# Reshaping a minibinder for a Bacteroidota DNA-binding protein

Our target is a DNA-binding protein from unclassified Bacteroidota, possibly a single domain of it.

Target sequence: MNEYIIPFKGLKDGEHDFDYVLDKSFLKNFDNSDVKDVNMSVAVKLIKNNRLLEFIFHLKGNVVVECDRCLDDISLPINYKSTTIAKTENVEDIQEDDIIYLSPTDSKIDISQIIYENIIFSIPLKRVHPVKNGKSQCNPEMLKKLNKYLIENTNEKPDPRWNELIKMLNN

Starting minibinder: MRRFEEFIRRYFPDPSARRFLIRLVRYMDRQGLPPFVIAYILALALEEPDLSDPRVRNRFYRLAREGENPGSPVYQAARRRFQ

Computed backbone of the complex, before any changes:
């Protein structure tokens, strides 16, 4: 994964561009059984100043996942943008909450985990074949599977923090 | 959504865990999960000792996948506890 390490301390302030092409081999470094393949470009713009690093990601391409309805593979188009801030100290209120804290002694950053998580969060949770011309692309015989599962789990101990979550739901 | 993010900031002091959970909650909301499912998944995160570990993060992503399905054990448990 050395190609995803950005030695930011050796870079001058300002904008820097990094471009990556991802395939299935990228996924081998992450323990994920949910995504079967990727074919995408990742454009990264780094904006460096004396207090922080701003990474602007643009992921564009396709991912291959299992269809939730028919269990055959589907290729989903992805066009996903995100911004991640990396900093060593508190900086005045930043619009973004996607913040990574660096040690003052850090001179490089591995952005591969950031890219991986961007891929994961770019994929819809509900994954079904698209509808083309008003018609589902799923196998009709596979669509007949409807199962409800109920598993009882009532042995949770009280946690005052759970009470706060409950109150949020009621307000 | 802001209430869940405030909860995360209050109860998850580790910046790496906090970042992941805020992103996960926003993702679940964007994907249409009911608030009671989101709350349940956050409650499970309170008991997790190491959200900085990528393997643990992958497990929480999978919980969100299960929680999208009303027939799943995760959804039904969330309904029982938080609805």
């Amino acid at each position: 994964m050395n190609e995803y390490i950005i030695p930011f301390k050796g870079l001058k302030d300002g904008e820097h561009d990094f471009d990556y092409v991802l395939d299935k081999s990228f996924l081998k470094n992450f323990d994920n059984s949910d995504v079967k393949d990727v074919n995408m470009s990742v454009a990264v713009k780094l904006i460096k100043n004396n207090r922080l690093l701003e990474f602007i990601f643009h992921l564009k391409g396709n991912v291959v996942v299992e269809c939730d309805r028919c269990l055959d593979d589907i290729s989903l188009p992805i066009n996903y943008k995100s911004t991640t801030i990396a900093k060593t100290e508190n900086v005045e209120d930043i619009q973004e909450d996607d913040i990574i804290y660096l040690s003052p002694t850090d001179s490089k950053i591995d952005i591969s985990q950031i890219i991986y998580e961007n891929i994961i969060f770019s994929i819809p949770l509900k994954r079904v074949h698209p509808v083309k011309n008003g018609k589902s692309q799923c196998n009709p015989e596979m669509l007949k599977k409807l199962n409800k599962y109920l598993i009882e789990n009532t042995n949770e101990k009280p946690d005052p923090r759970w009470n706060e979550l409950i109150k949020m739901l009621n307000n | 959504m802001r209430r869940f993010e405030e909860f995360i900031r209050r109860y998850f002091p580790d910046p790496s865990a906090r970042r992941f959970l805020i992103r996960l909650v926003r993702y679940m909301d964007r994907q249409g999960l009911p608030p009671f499912v989101i709350a349940y998944i956050l409650a499970l995160a309170l008991e997790e000792p190491d959200l900085s570990d990528p393997r643990v993060r992958n497990r929480f992503y999978r919980l969100a996948r299960e929680g999208e399905n009303p027939g799943s054990p995760v959804y039904q448990a969330a309904r029982r506890r938080f609805q």

Every structure and effect we discuss is a model's prediction, unverified by experiment.

## R9K

We begin in the binder's first helix, where R9 forms a salt bridge with target D97. We make the substitution R9K, and the model predicts no net effect on binding. The lysine only grazes target E96, so the bridge seems dispensable. We keep the starting design.

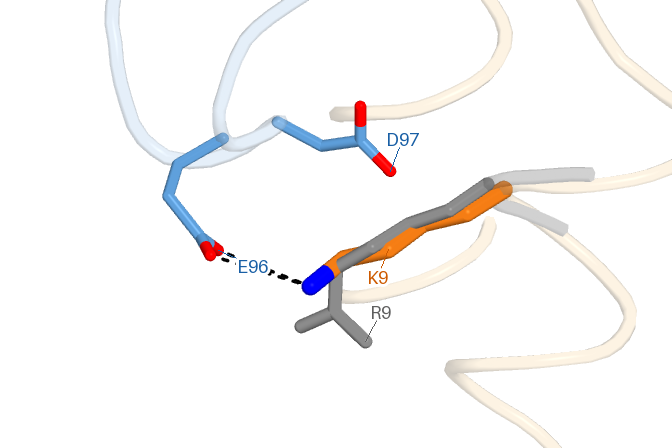
Here is R9K near target E96 and D97, with the old side chain gray, the new one orange and target residues blue. In every panel, a dashed line is a polar contact in that particular model; some don't hold up in repeat predictions, and the text doesn't count them.

## F4G and R19K

Binder F4 rests on target L165 and M168, while R19, in helix 2, lies against target D98 and I100 and forms salt bridges with D98 and E117. Our calculations indicate that F4G with R19K disfavors complex formation. Glycine scarcely reaches M168, and lysine keeps nearby packing but loses the bridges. Either loss could be responsible, and we drop both substitutions.

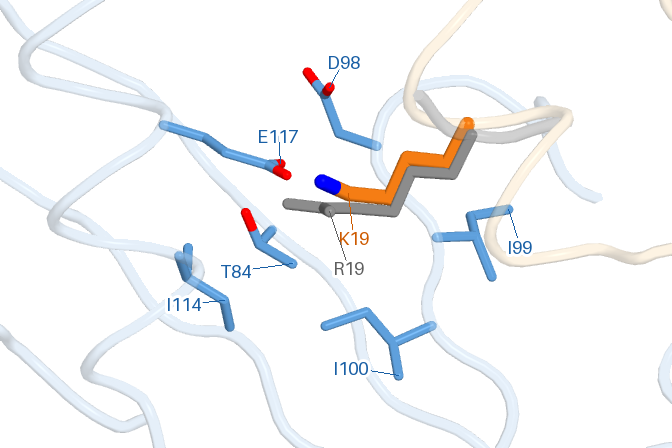
R19K is shown with target D98, I99, I100 and E117.

## R80P

Binder R80, in helix 5, has no lasting contact with the target. If we engineer in R80P, the target is expected to find an essentially unchanged partner. Proline makes no lasting contact either, and we retain arginine.

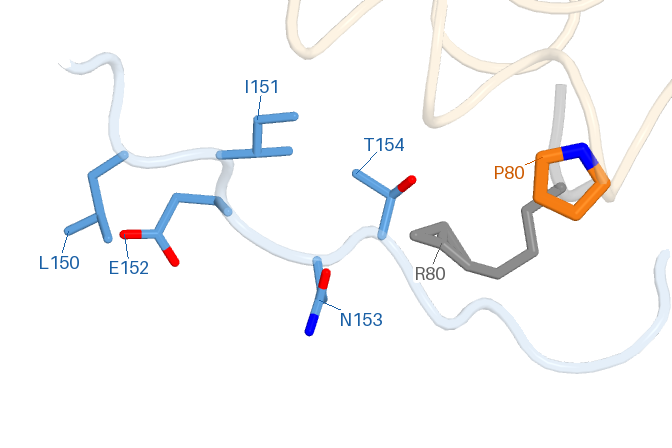
R80P appears beside target residues L150 through T154.

## N58D and R65K

In helix 4, binder N58 hydrogen-bonds to target Y116 and the D31 backbone. Binder R65 pairs with target D34 and D68 and lies against L125 and the like-charged R127. We introduce N58D and R65K, and the predicted result is enhanced binding.

Aspartate keeps the Y116 bond, and lysine keeps the D68 bridge and the packing, but the D31 and D34 interactions disappear. These contacts don't explain the gain, and we can't credit either substitution alone. This variant becomes the best design so far.

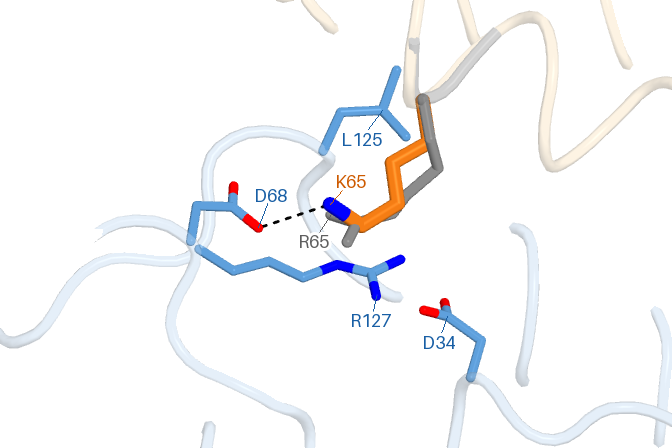
R65K is drawn among target D34, D68, L125 and R127.

## F4Y and R19F

We return to binder F4, on target L165 and M168, and R19, bridged to target D98 and E117. Our calculations indicate that F4Y with R19F works against complex formation. Tyrosine touches only M168, and phenylalanine lies against target T84, D98 and I100 with no charge to offer. As with F4G and R19K, the L165 contact and the bridges vanish together, so either may matter. We keep neither substitution.

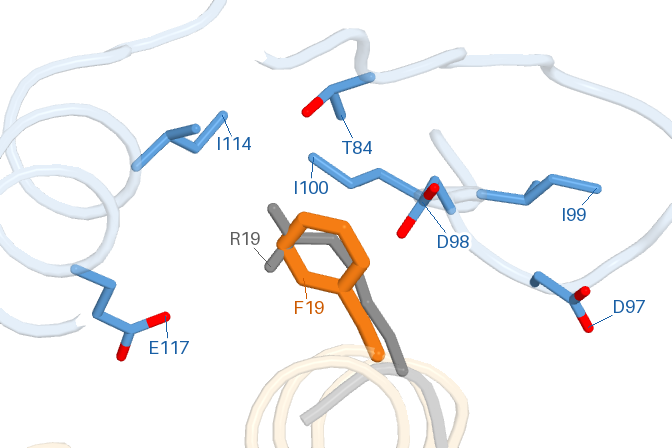
R19F is shown with target T84, D98, I100 and E117.

## R80P alongside D58 and K65

Binder R80 still makes no sustained target contact. With R80P built into the best design so far, the target should find, by our prediction, about as tight a partner as before. Proline also stays clear of the interface, which probably explains the indifference. Arginine stays.

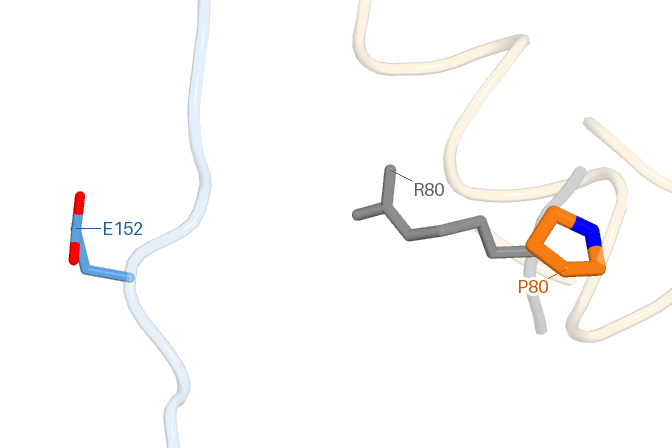
Here R80P appears near target E152.

## Y11N and Q31N

Binder Y11, in helix 1, packs against target R161 and E164 and hydrogen-bonds to E164. Q31, in helix 2, touches target P124 and L125 and bonds to the L125 backbone. We change them by Y11N and Q31N, and modelled binding improves.

N11 now hydrogen-bonds to R161, while N31 preserves the L125 bond. Elsewhere, binder R23 gains a bridge to target E117, and binder A43 a backbone bond to target W162. Compact amides may let the helices settle better, though we can't separate their contributions. We carry both forward.

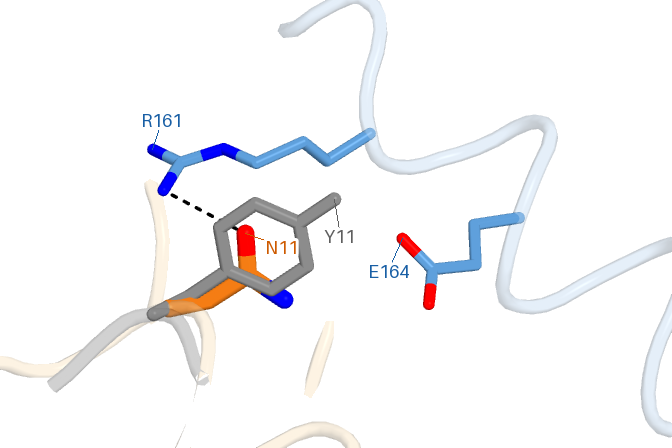
Y11N is drawn with target R161 and E164.

## E66K

Binder E66, in helix 4, has no persistent target contact. Our calculations indicate that E66K disfavors complex formation. Lysine finds no partner either, so direct contacts don't explain this. The charge reversal may act indirectly, since binder R23 loses its bridge to target E117. We keep glutamate.

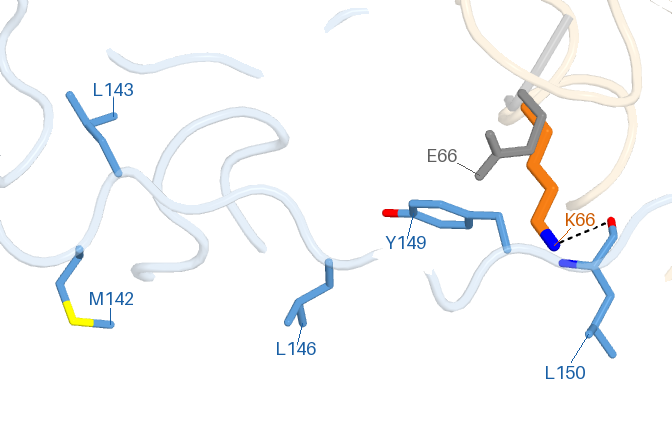
E66K appears with target M142, L143, L146, Y149 and L150.

## Y40A and L63H

Binder Y40, in helix 3, leans on target W162, while L63, in helix 4, makes no regular target contact. Engineer in Y40A and L63H, and the target is predicted to find a looser partner. Neither new residue engages it, and binder A43 loses its bond to W162. Uncovering the tryptophan is a plausible cost, although histidine could also disturb the binder's fold. We discard this variant.

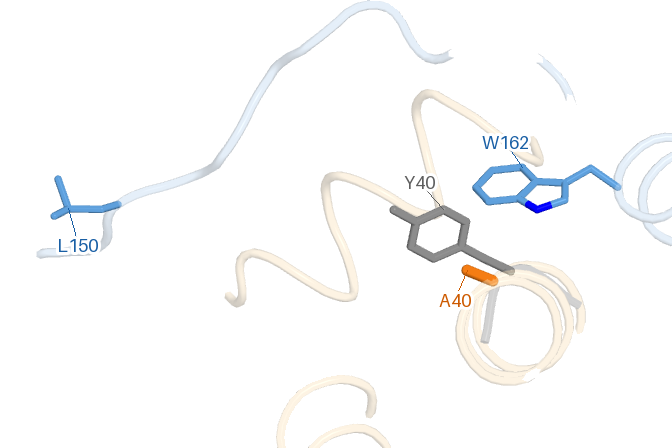
Y40A is shown with target L150 and W162.

## R3V

Binder R3, in helix 1, touches target M168 and hydrogen-bonds to its backbone. We substitute R3V, and the computed effect on binding is negligible. Valine retains the packing without the bond, suggesting that the bond adds little. The best design so far stands.

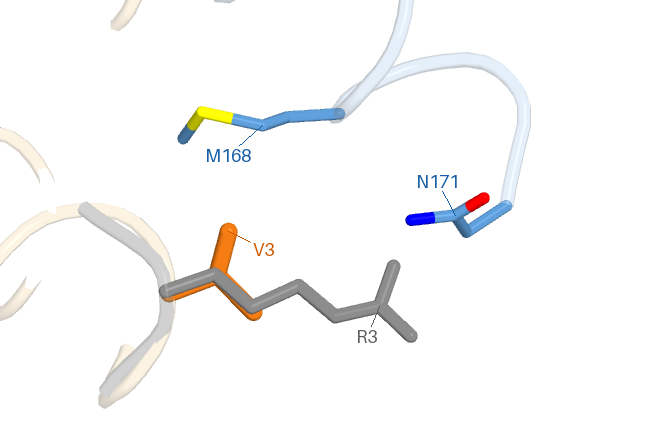
R3V is drawn beside target M168 and N171.

## Y27E and E66M

Binder Y27, in helix 2, lies on target F121 and L125 and hydrogen-bonds to the I123 backbone, while binder E66 has no steady partner. Our calculations indicate that Y27E with E66M strongly disfavors complex formation. The model cannot place the binder reliably, so we have no new contacts to read. Putting a charge on that hydrophobic patch is probably costly, but E66K warns us that position 66 may contribute too. We reject the pair.

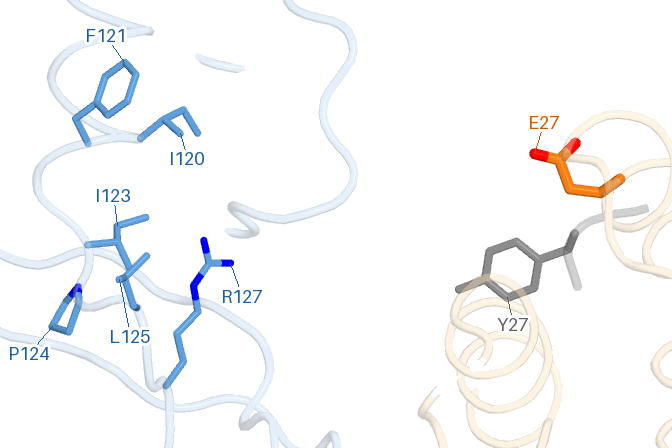
Y27E is shown with target F121, I123, P124 and L125.

## Y40H and A43L

Binder Y40 and A43 both touch target W162, and A43 bonds to it through the backbone. With Y40H and A43L, the target is expected to hold its partner less tightly. Histidine loses W162, just as alanine did. Leucine reaches W162 and target L165, but the backbone bond goes, and binder L42 and F82 lose L165. Crowding, lost aromatic packing or both may be at work. We adopt neither substitution.

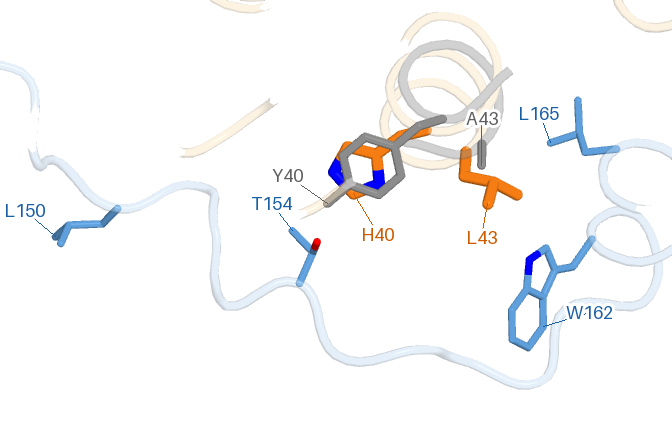
A43L and Y40H appear with target W162 and L165.

## Y61F

Binder Y61, in helix 4, hydrogen-bonds to target D34 and R127 and packs against D34 and I120. We remove its hydroxyl with Y61F, and the prediction is stronger binding. The ring now rests on target E117, I120 and F121. Freed from polar partners, it probably fits this largely hydrophobic patch better. We carry F61 forward.

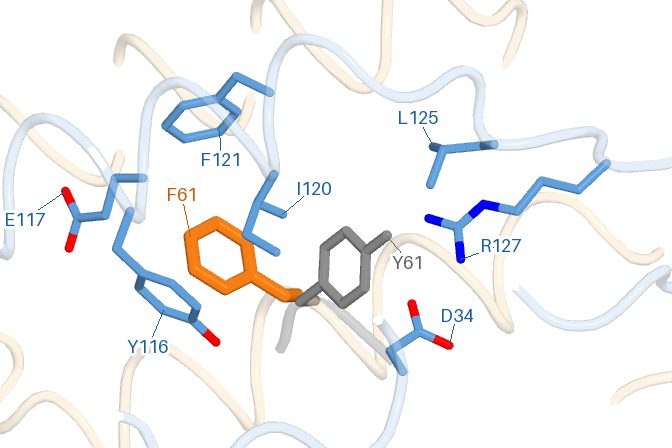
Y61F is drawn among target D34, E117, I120, F121 and R127.

## F4I and D58Y

Binder F4 covers target L165 and M168, and D58 hydrogen-bonds to target Y116. Our calculations indicate that F4I with D58Y heavily disfavors complex formation. Isoleucine loses steady contact altogether. Tyrosine spreads over target D31, N32 and Y116 and bonds to the S33 and D34 backbone, but gives up the Y116 bond. Its bulk may shift the binder, compounding the loss at position 4. We set both aside.

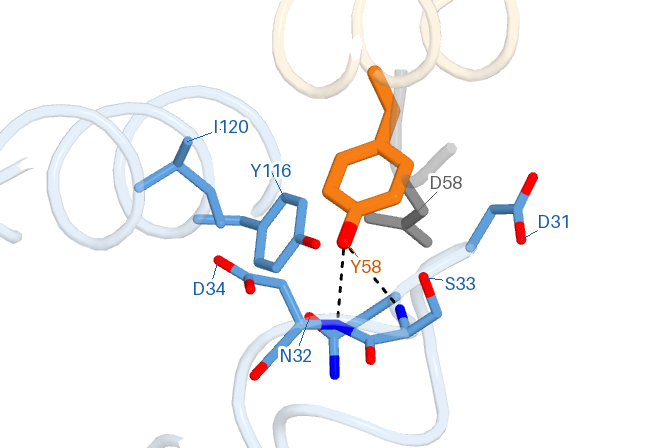
D58Y is shown with target D31 through D34 and Y116.

## R30Y and R57Q

Binder R30, in helix 2, hydrogen-bonds to the backbone of target F121, and R57, in helix 4, forms a salt bridge with target E117. If we engineer in R30Y and R57Q, the target is predicted to find a much looser partner. Tyrosine makes no lasting contact, and glutamine just brushes E117. Binder Y27, D58 and F61 also lose interactions, suggesting that one or both arginines steady the surrounding interface. We keep both arginines.

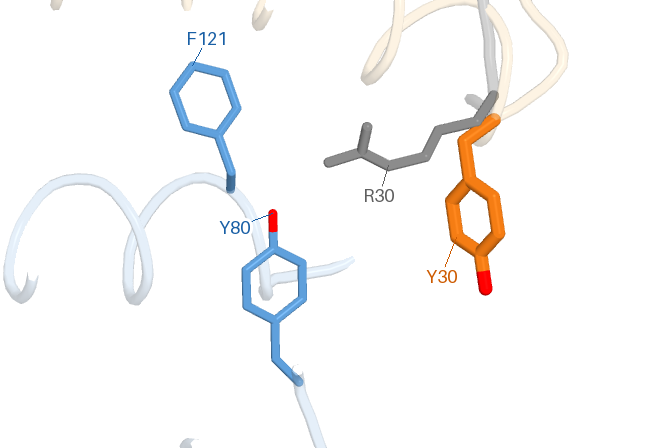
R30Y appears with target Y80 and F121.

## What this target wants

The best design overall carries Y11N, Q31N, N58D, R65K and Y61F. It has a confidently modelled interface and is predicted to bind far better than the start.

Final sequence: MRRFEEFIRRNFPDPSARRFLIRLVRYMDRNGLPPFVIAYILALALEEPDLSDPRVRDRFFRLAKEGENPGSPVYQAARRRFQ

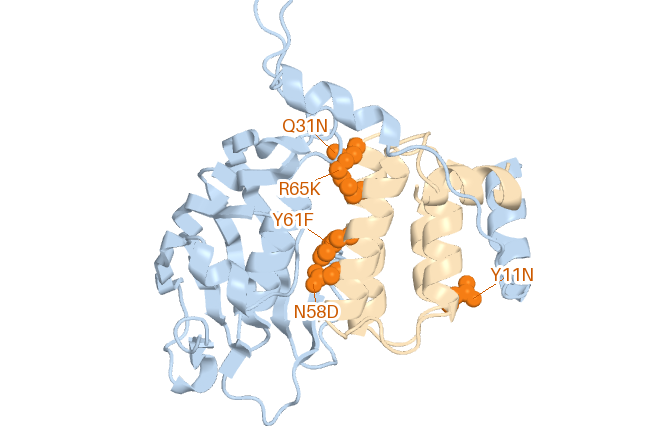
The final complex shows the target in pale blue, the binder in pale orange and the substituted side chains as orange spheres.

The predictions favor covering two hydrophobic regions. Around target I120, F121 and L125, the binder uses F20, L24, Y27 and F61, with phenylalanine preferred to tyrosine at 61. Around target W162, L165 and M168, it uses the rings of F4, F7, Y40 and F82 beside a small A43.

At the polar edges, the models favor keeping binder R19 by target D98, R57 by E117 and R30 by the F121 backbone. They also favor compact polar residues at binder positions 11, 31 and 58 and lysine at 65, although N11 has no steady contact in the final model. Binder positions 3, 9 and 80 tolerate the substitutions tried.

The predictions argue against lysine at binder position 66 and, on evidence from paired substitutions only, against replacing F4 or Y40, putting an acid at 27, or adding bulk at 43 or 58.